Side-chain swaps in a minibinder against a rhodanese-like domain

A methionine on a strand of the target lay at the centre of this site, between a proline-bearing loop and a helix rich in glutamates. The target was a rhodanese-like domain-containing protein from a Planctomycetota bacterium, and the binder was a helical protein of 73 residues. All structures and effects on binding described here were computed, and none was tested at the bench.

Target sequence: MSYETILPEGASTRLTSGWVYLDVRTSEEYDEGHPPGAYNIPVAFMSPAGMEPNETFLSVVQRHFPSDTRFVVGCKAGGRSARACEIMEQGGYVCLANMDGGYHGRPDGTGGIAVPGWAACGLDQCVTPEPGRTWAELSD

Starting binder: DYEFERRRRELDAFMRRFLRENGYGWLPERDVRILAKAFVRTLRERGLLYASEERLREIARRLVEAYLESRGY

In silico complex, binder last:
Amino acid sequence: MSYETILPEGASTRLTSGWVYLDVRTSEEYDEGHPPGAYNIPVAFMSPAGMEPNETFLSVVQRHFPSDTRFVVGCKAGGRSARACEIMEQGGYVCLANMDGGYHGRPDGTGGIAVPGWAACGLDQCVTPEPGRTWAELSD
Amino acid sequence: DYEFERRRRELDAFMRRFLRENGYGWLPERDVRILAKAFVRTLRERGLLYASEERLREIARRLVEAYLESRGY
């Protein structure tokens, strides 16, 4: 079963209906702004060698969330969240929505924005780490 | 840790100066903060808080390149 792709406004509606927002960006990105209530489990880490895969991504998701959890998966521009959704599908998660545009929007290739991100849609933003939901706590 | 906090501030300033001097002065402040935090974390994790200026510039360059690529720039 492939995951579906939704826009930030649709994601906001799902979150009010009990879906879990999974922020798969780095902890530095999460700390600077995320949808309220988001859990941070990075699918990759920023490093001098590039964005390096988090080899424990799926196992940490599985430690905290049963396979029937309904997720909105969010990243910049949808790219990392699409990869995260693929990994999670292989791990047995069946209720996944990839948020197109991610937090900051998907570029159009000409210096503009093809799909606005969460941050540009007038939706609530949390600009501090949320206790119990940070990568440091979830990976412990 | 007072010593770490002092060094963190020095490295934050270093990264901000690096970005201005190397053609990244256009970056929004949020991105600058993200990069500075990642710079300090990377250096701390690798035991490089007091690395040479040449080494610090190399790491800073690689981090900004990784970040911009991940953003689709």
């Amino acid at each position: 079963m492939s995951y579906e792709t939704i826009l930030p406004e649709g994601a906001s509606t799902r979150l009010t209906s009990g879906w879990v927002y999974l922020d798969v960006r780095t902890s530095e990105e999460y700390d600077e702004g995320h949808p309220p209530g988001a859990y941070n489990i990075p699918v990759a880490f920023m490093s001098p060698a590039g964005m390096e895969p988090n080899e424990t991504f799926l196992s940490v998701v599985q430690r905290h969330f049963p396979s029937d959890t309904r997720f909105v998966v969010g990243c910049k521009a949808g790219g990392r969240s699409a990869r995260a959704c693929e990994i999670m599908e292989q791990g047995g998660y069946v209720c996944l929505a990839n948020m197109d545009g991610g937090y900051h929007g998907r570029p159009d290739g000409t210096g503009g924005i093809a799909v606005p991100g969460w941050a540009a849609c007038g939706l609530d933003q949390c600009v501090t780490p949320e206790p119990g939901r940070t990568w440091a706590e979830l990976s412990d | 840790d007072y010593e770490f906090e002092r060094r963190r501030r020095e490295l934050d300033a270093f990264m901000r100066r690096f970005l201005r001097e190397n053609g990244y002065g256009w970056l929004p402040e949020r991105d600058v903060r993200i990069l500075a935090k990642a710079f300090v974390r990377t250096l701390r994790e690798r035991g490089l808080l007091y690395a040479s200026e040449e080494r610090l510039r190399e790491i800073a360059r690689r981090l900004v390149e990784a970040y911009l690529e991940s953003r689709g720039y």

The binder's second helix lay across the target's E28, E29 and E32 and reached that methionine, M46. Its third helix covered the target's M46–M51 stretch and ended beside K76. Each trial was compared with the parent sequence, meaning the best design up to that point.

1. R62→L left predicted affinity essentially unchanged. On the binder's third helix, leucine rested against the target's P48 just as arginine had. A proline ring offers mostly hydrocarbon, so the arginine had probably contributed through its aliphatic stem.

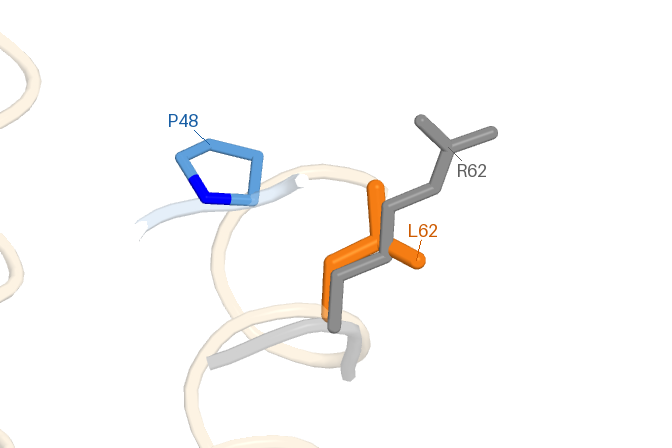
R62→L beside the target's P48, with the old side chain in gray, the new one in orange and target residues in blue. Dashes in these pictures mark polar contacts in a single prediction; the discussion ignores those that don't recur across predictions.

2. With I59→K/A66→K, predicted affinity fell sharply. In the parent's third helix, I59 had only grazed the target's P48, while A66 sat against its G50. The variant could not be placed reliably. Long, charged side chains probably suited this close approach poorly, though either swap could have been responsible.

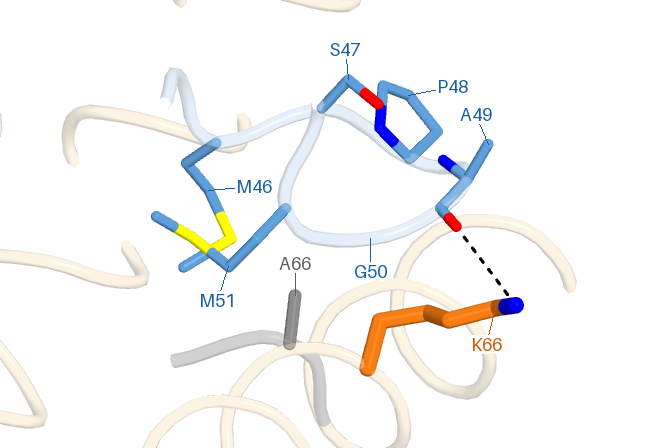
A66→K with the target's M46–M51 stretch.

3. R62→M/A66→H was predicted to bind much worse. No dependable model of the complex emerged to show what became of the contacts with the target's P48 and G50. Since binder position 62 had accepted leucine, the likelier culprit was a histidine ring in the space of an alanine methyl.

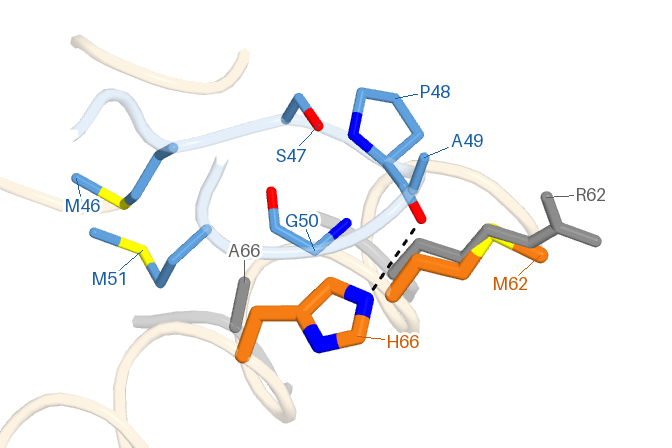
R62→M/A66→H with the target's M46–M51 stretch.

4. I34→F made predicted binding far weaker. The isoleucine, on the binder's second helix, had nestled among the target's E28, E29 and E32, and the variant's position on the target was uncertain. I inferred that the glutamate stems accommodated a compact branched group but left too little room for a rigid ring.

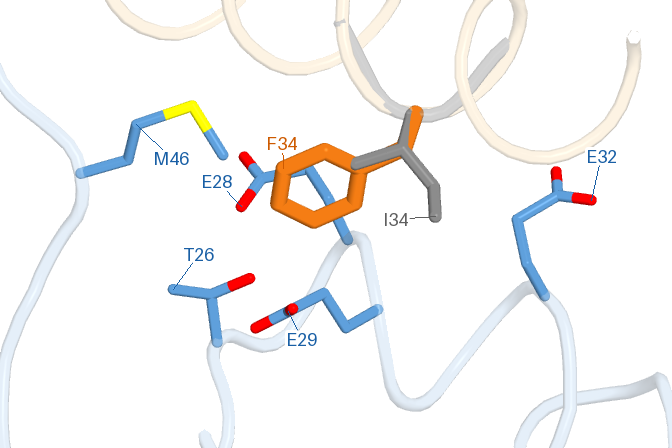
I34→F, laid onto the parent's pose, with the target's T26, E28, E29, E32 and M46.

5. Predicted affinity decreased with R30→N/A38→S, both on the second helix. The binder's R30 had leaned on the target's E32 and H104, whereas asparagine only hydrogen-bonded to H104. Serine kept alanine's contacts with the target's E28 and M46, but brought a hydroxyl next to greasy methionine. Either change might have been costly.

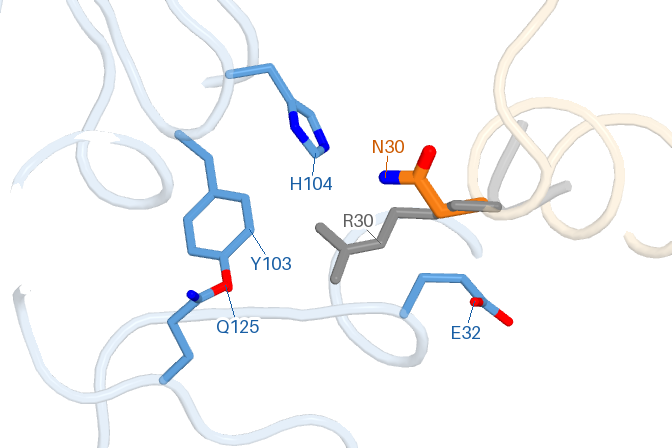
R30→N with the target's E32, Y103, H104 and Q125.

6. The modelled interface deteriorated with R30→T/R71→H. Threonine made no lasting contact with the target. Histidine, at the end of the third helix, stayed against the target's K76 and traded a backbone hydrogen bond there for bonds to E29 and R80. The binder's Y67 also lost touch with the target's E29. The new hydrogen bonds apparently did not offset the losses.

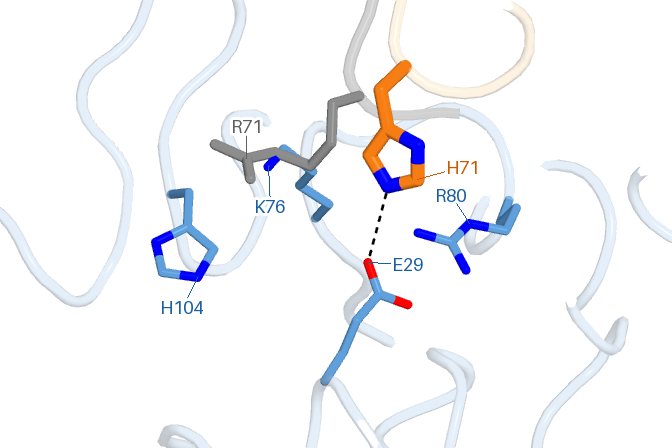
R71→H with the target's E29, K76, R80 and H104.

7. R71→L increased predicted affinity and was carried forward. Leucine still lay against the target's K76, although the backbone hydrogen bond disappeared. A plausible explanation was that it covered the lysine's hydrocarbon stem without placing a second positive charge beside it.

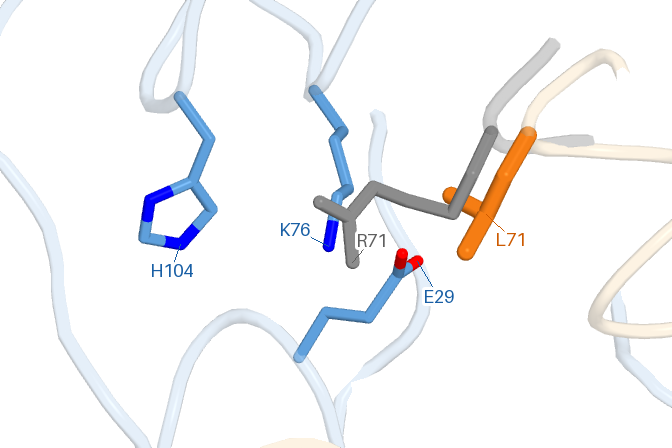
R71→L with the target's E29, K76 and H104.

8. A66→N caused a large drop in predicted affinity. Asparagine kept the contact with the target's G50 and even added hydrogen bonds to the backbone of S47 and P48. Those gains did not explain the result. Fitting a larger, polar group against the loop may have cost more than the bonds returned.

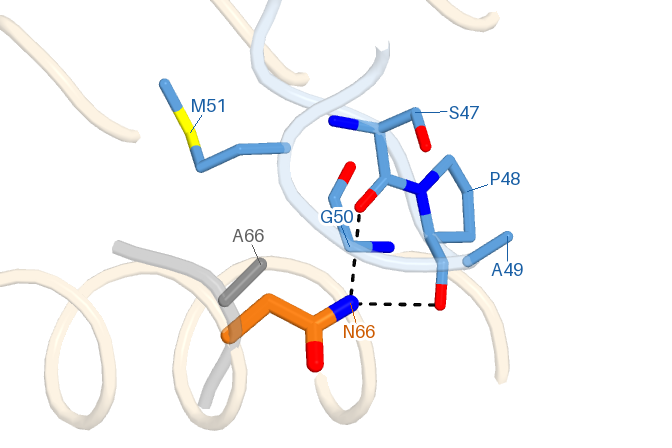
A66→N with the target's S47–M51 loop region.

9. R30→K/R46→L was predicted to bind worse. Lysine still touched the target's H104, but gave up arginine's hydrogen bond to it and the contact with E32. Farther along the second helix, leucine scarcely reached the target's P48, which R46 had covered. Both shorter side chains lost contact, so the blame could not be divided.

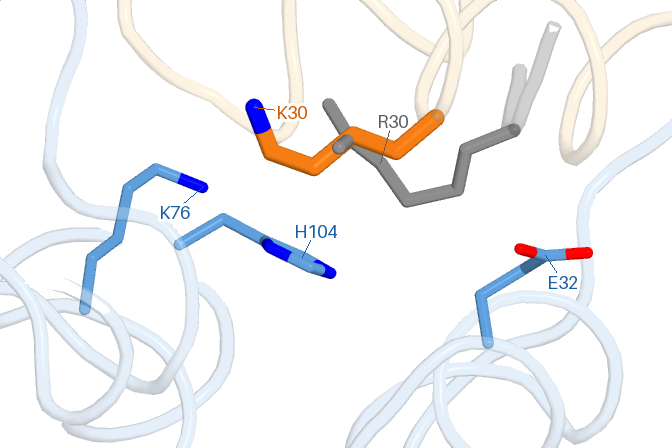
R30→K with the target's E32, K76 and H104.

10. Predicted affinity rose with D1→N/Y73→N, and both swaps entered the parent sequence. Neither end of the binder held a steady contact with the target in this comparison, before or after, and the binder's Y67 lost its contact with the target's E29. The contacts offered no explanation for the gain.

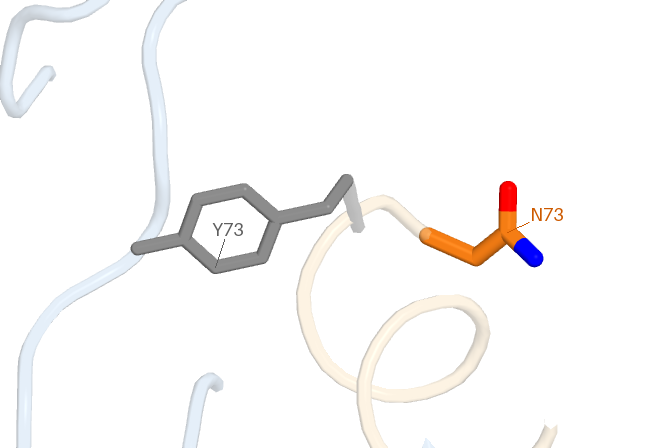
Y73→N, with the old binder laid onto the new pose and no target residue near enough to draw.

11. Predicted binding was weaker with R41→D/L63→M. On the second helix, R41 had formed a salt bridge with the target's E28 and a hydrogen bond to the M46 backbone. Aspartate lost both and set a negative charge near E28. On the third helix, methionine kept leucine's contacts with the target's M46 and P48 but missed S47. The binder's K37 also lost its salt bridge to the target's E32. Charge reversal seemed the likelier cause, though it was not tested alone.

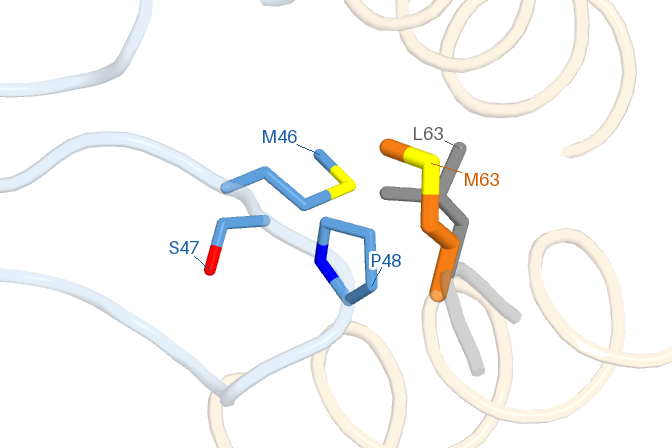
L63→M with the target's M46, S47 and P48.

12. R33→E lowered predicted affinity. This second-helix position still touched the target's E32, but a salt bridge became a meeting of two negative charges. The binder's R30 gained a hydrogen bond to the target's H104, evidently too little compensation. As a lone swap, this gave direct support for a basic residue opposite the target's E32.

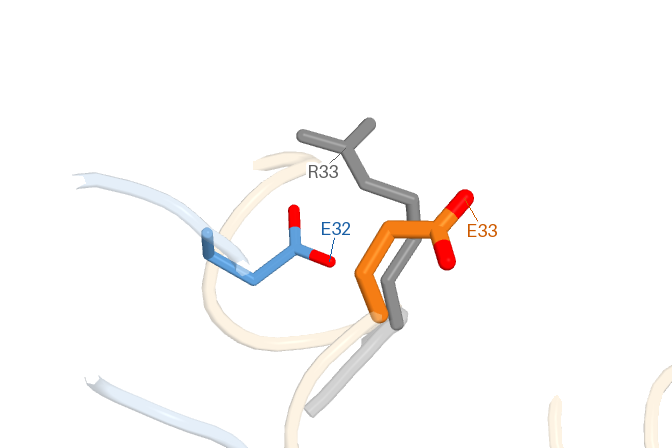
R33→E beside the target's E32.

13. With A66→Y/Y67→M, the modelled interface deteriorated badly. The new tyrosine reached the target's M51 as well as G50, but methionine at binder position 67 made no stable contact where the old ring had covered the target's M46. Crowding at the loop, loss of that aromatic cover, or both could have been responsible.

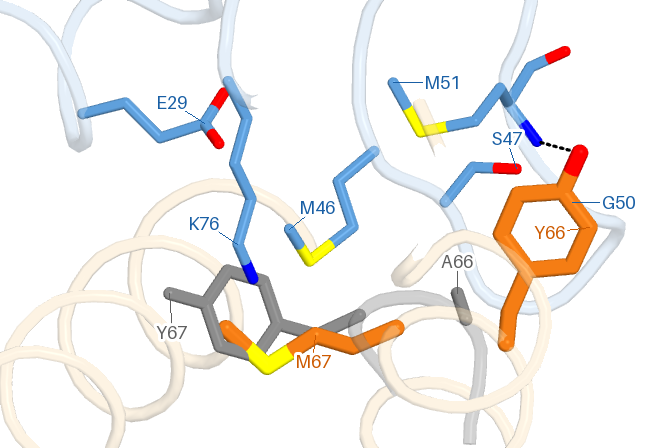
A66→Y/Y67→M with the target's E29, M46, S47, G50, M51 and K76.

14. Predicted affinity fell with A38→L/A66→S. Leucine still touched the target's E28 and M46, while serine exchanged the G50 contact for a hydrogen bond to the S47 backbone. The binder's R41 and L63 both lost their interactions with the target's M46, suggesting that the added bulk had eased the helices away from it.

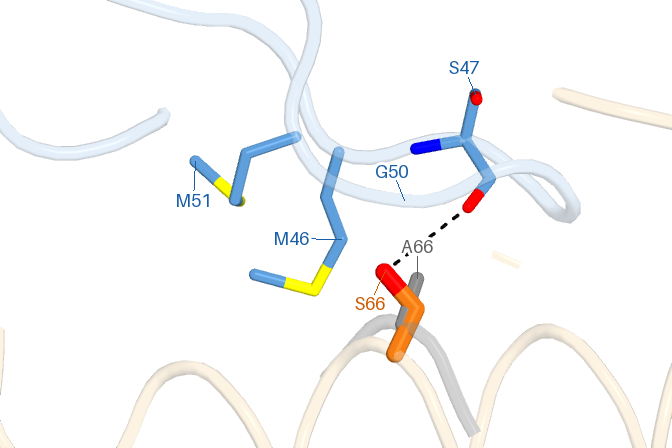
A66→S with the target's M46, S47, G50 and M51.

15. R30→M/A66→G made no appreciable difference to predicted binding, and the parent sequence stood. Methionine reproduced arginine's packing against the target's E32 and H104, hinting that reach mattered more than charge there. Glycine only brushed the target's G50. Unless the two effects cancelled, binder position 66 tolerated shrinking much better than growing.

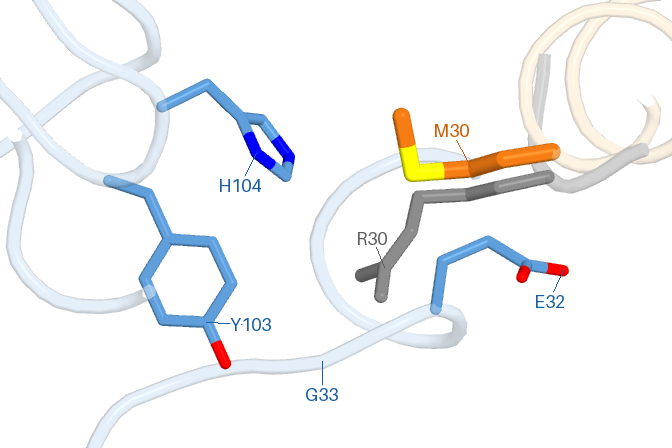
R30→M with the target's E32, G33, Y103 and H104.

16. A38→D was predicted to bind far worse. The binder adopted a different pose, with the aspartate forming a salt bridge to the target's R106. In the original pose, the carboxylate would have faced the target's acidic E28 and nonpolar M46, which probably made that arrangement unfavorable.

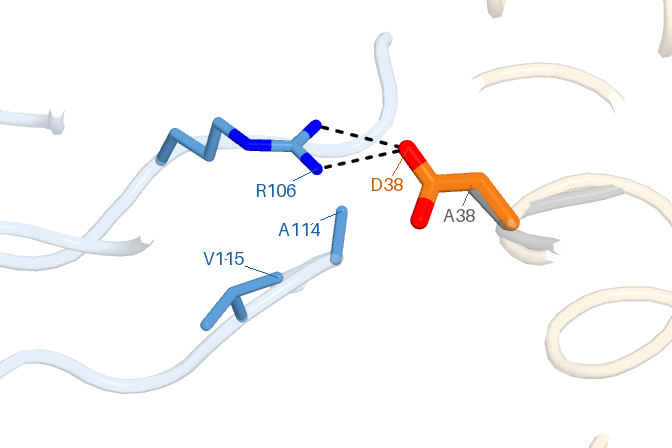
A38→D, with the old binder laid onto the new pose, and the target's R106, A114 and V115.

17. Predicted affinity dropped steeply with A38→R/T42→V, and the complex could not be modelled with confidence. In the parent, A38 had met the target's E28 and M46, and T42 its P48. Valine is close to threonine in size, so I suspected the arginine: its charge complemented the target's E28, but it probably lacked room.

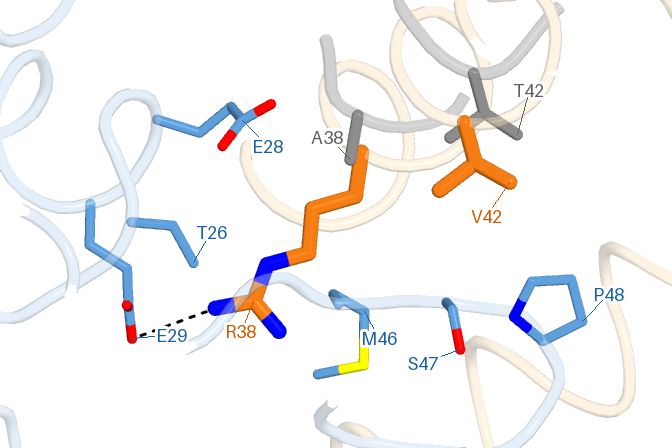
A38→R/T42→V with the target's T26, E28, E29, M46, S47 and P48.

18. K37→R/T42→N improved the modelled interface, and both second-helix swaps were kept. Arginine preserved the salt bridge to the target's E32 and shifted its packing from E28 to E32. Asparagine retained the contact with the target's P48 and added a hydrogen bond to the M46 backbone. The binder's R41 stopped packing against the target's E28 but kept the salt bridge. The extra hydrogen bond may have helped, although neither swap was tested separately.

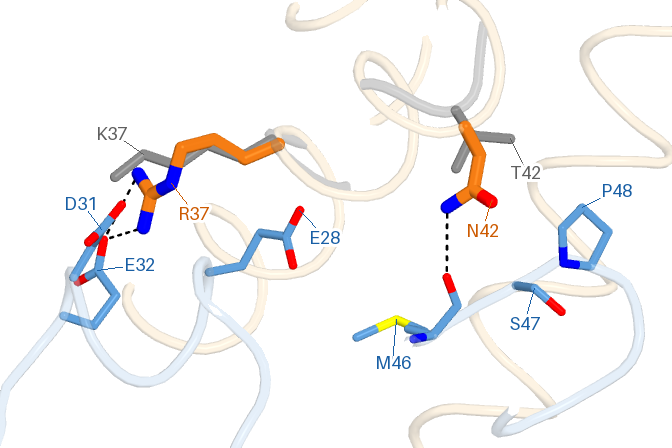
K37→R/T42→N with the target's E28, D31, E32, M46, S47 and P48.

The best design overall came from trial 18. It carried D1→N/K37→R/T42→N/R71→L/Y73→N and was predicted to bind far better than the starting binder.

Final binder: NYEFERRRRELDAFMRRFLRENGYGWLPERDVRILARAFVRNLRERGLLYASEERLREIARRLVEAYLESLGN

Its interface was modelled with confidence. In this model the backbone of the binder's N73 hydrogen-bonded to the backbone of the target's A77–R80, an interaction not seen when that swap was introduced.

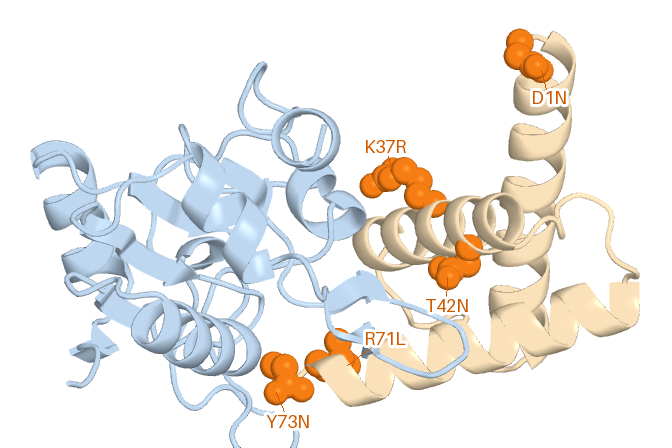
The final complex, with the target in pale blue, the binder in pale orange and side chains that differ from the start as orange spheres.

Against the target's acidic helix, the predictions favored arginine at binder positions 33, 37 and 41, with a compact isoleucine at 34 among the glutamate stems. Around the target's M46 and P48, the preferred binder had leucine at 63, tyrosine at 67, a long arginine at 46, and asparagine at 42 to reach the backbone, although these were only changed in pairs. Leucine was favored over arginine at binder position 71, beside the target's K76. Position 62 accepted leucine, and position 30 appeared to need a side chain long enough to touch both E32 and H104 on the target.

Above all, the predictions favored keeping binder positions 38 and 66 small and nonpolar, with alanine at both or possibly glycine at 66. They argued against bulk or polarity at those two positions, a phenyl ring at 34, and acidic groups facing the target's E28 or E32. New hydrogen bonds were no guarantee of better predicted binding where the fit was already close.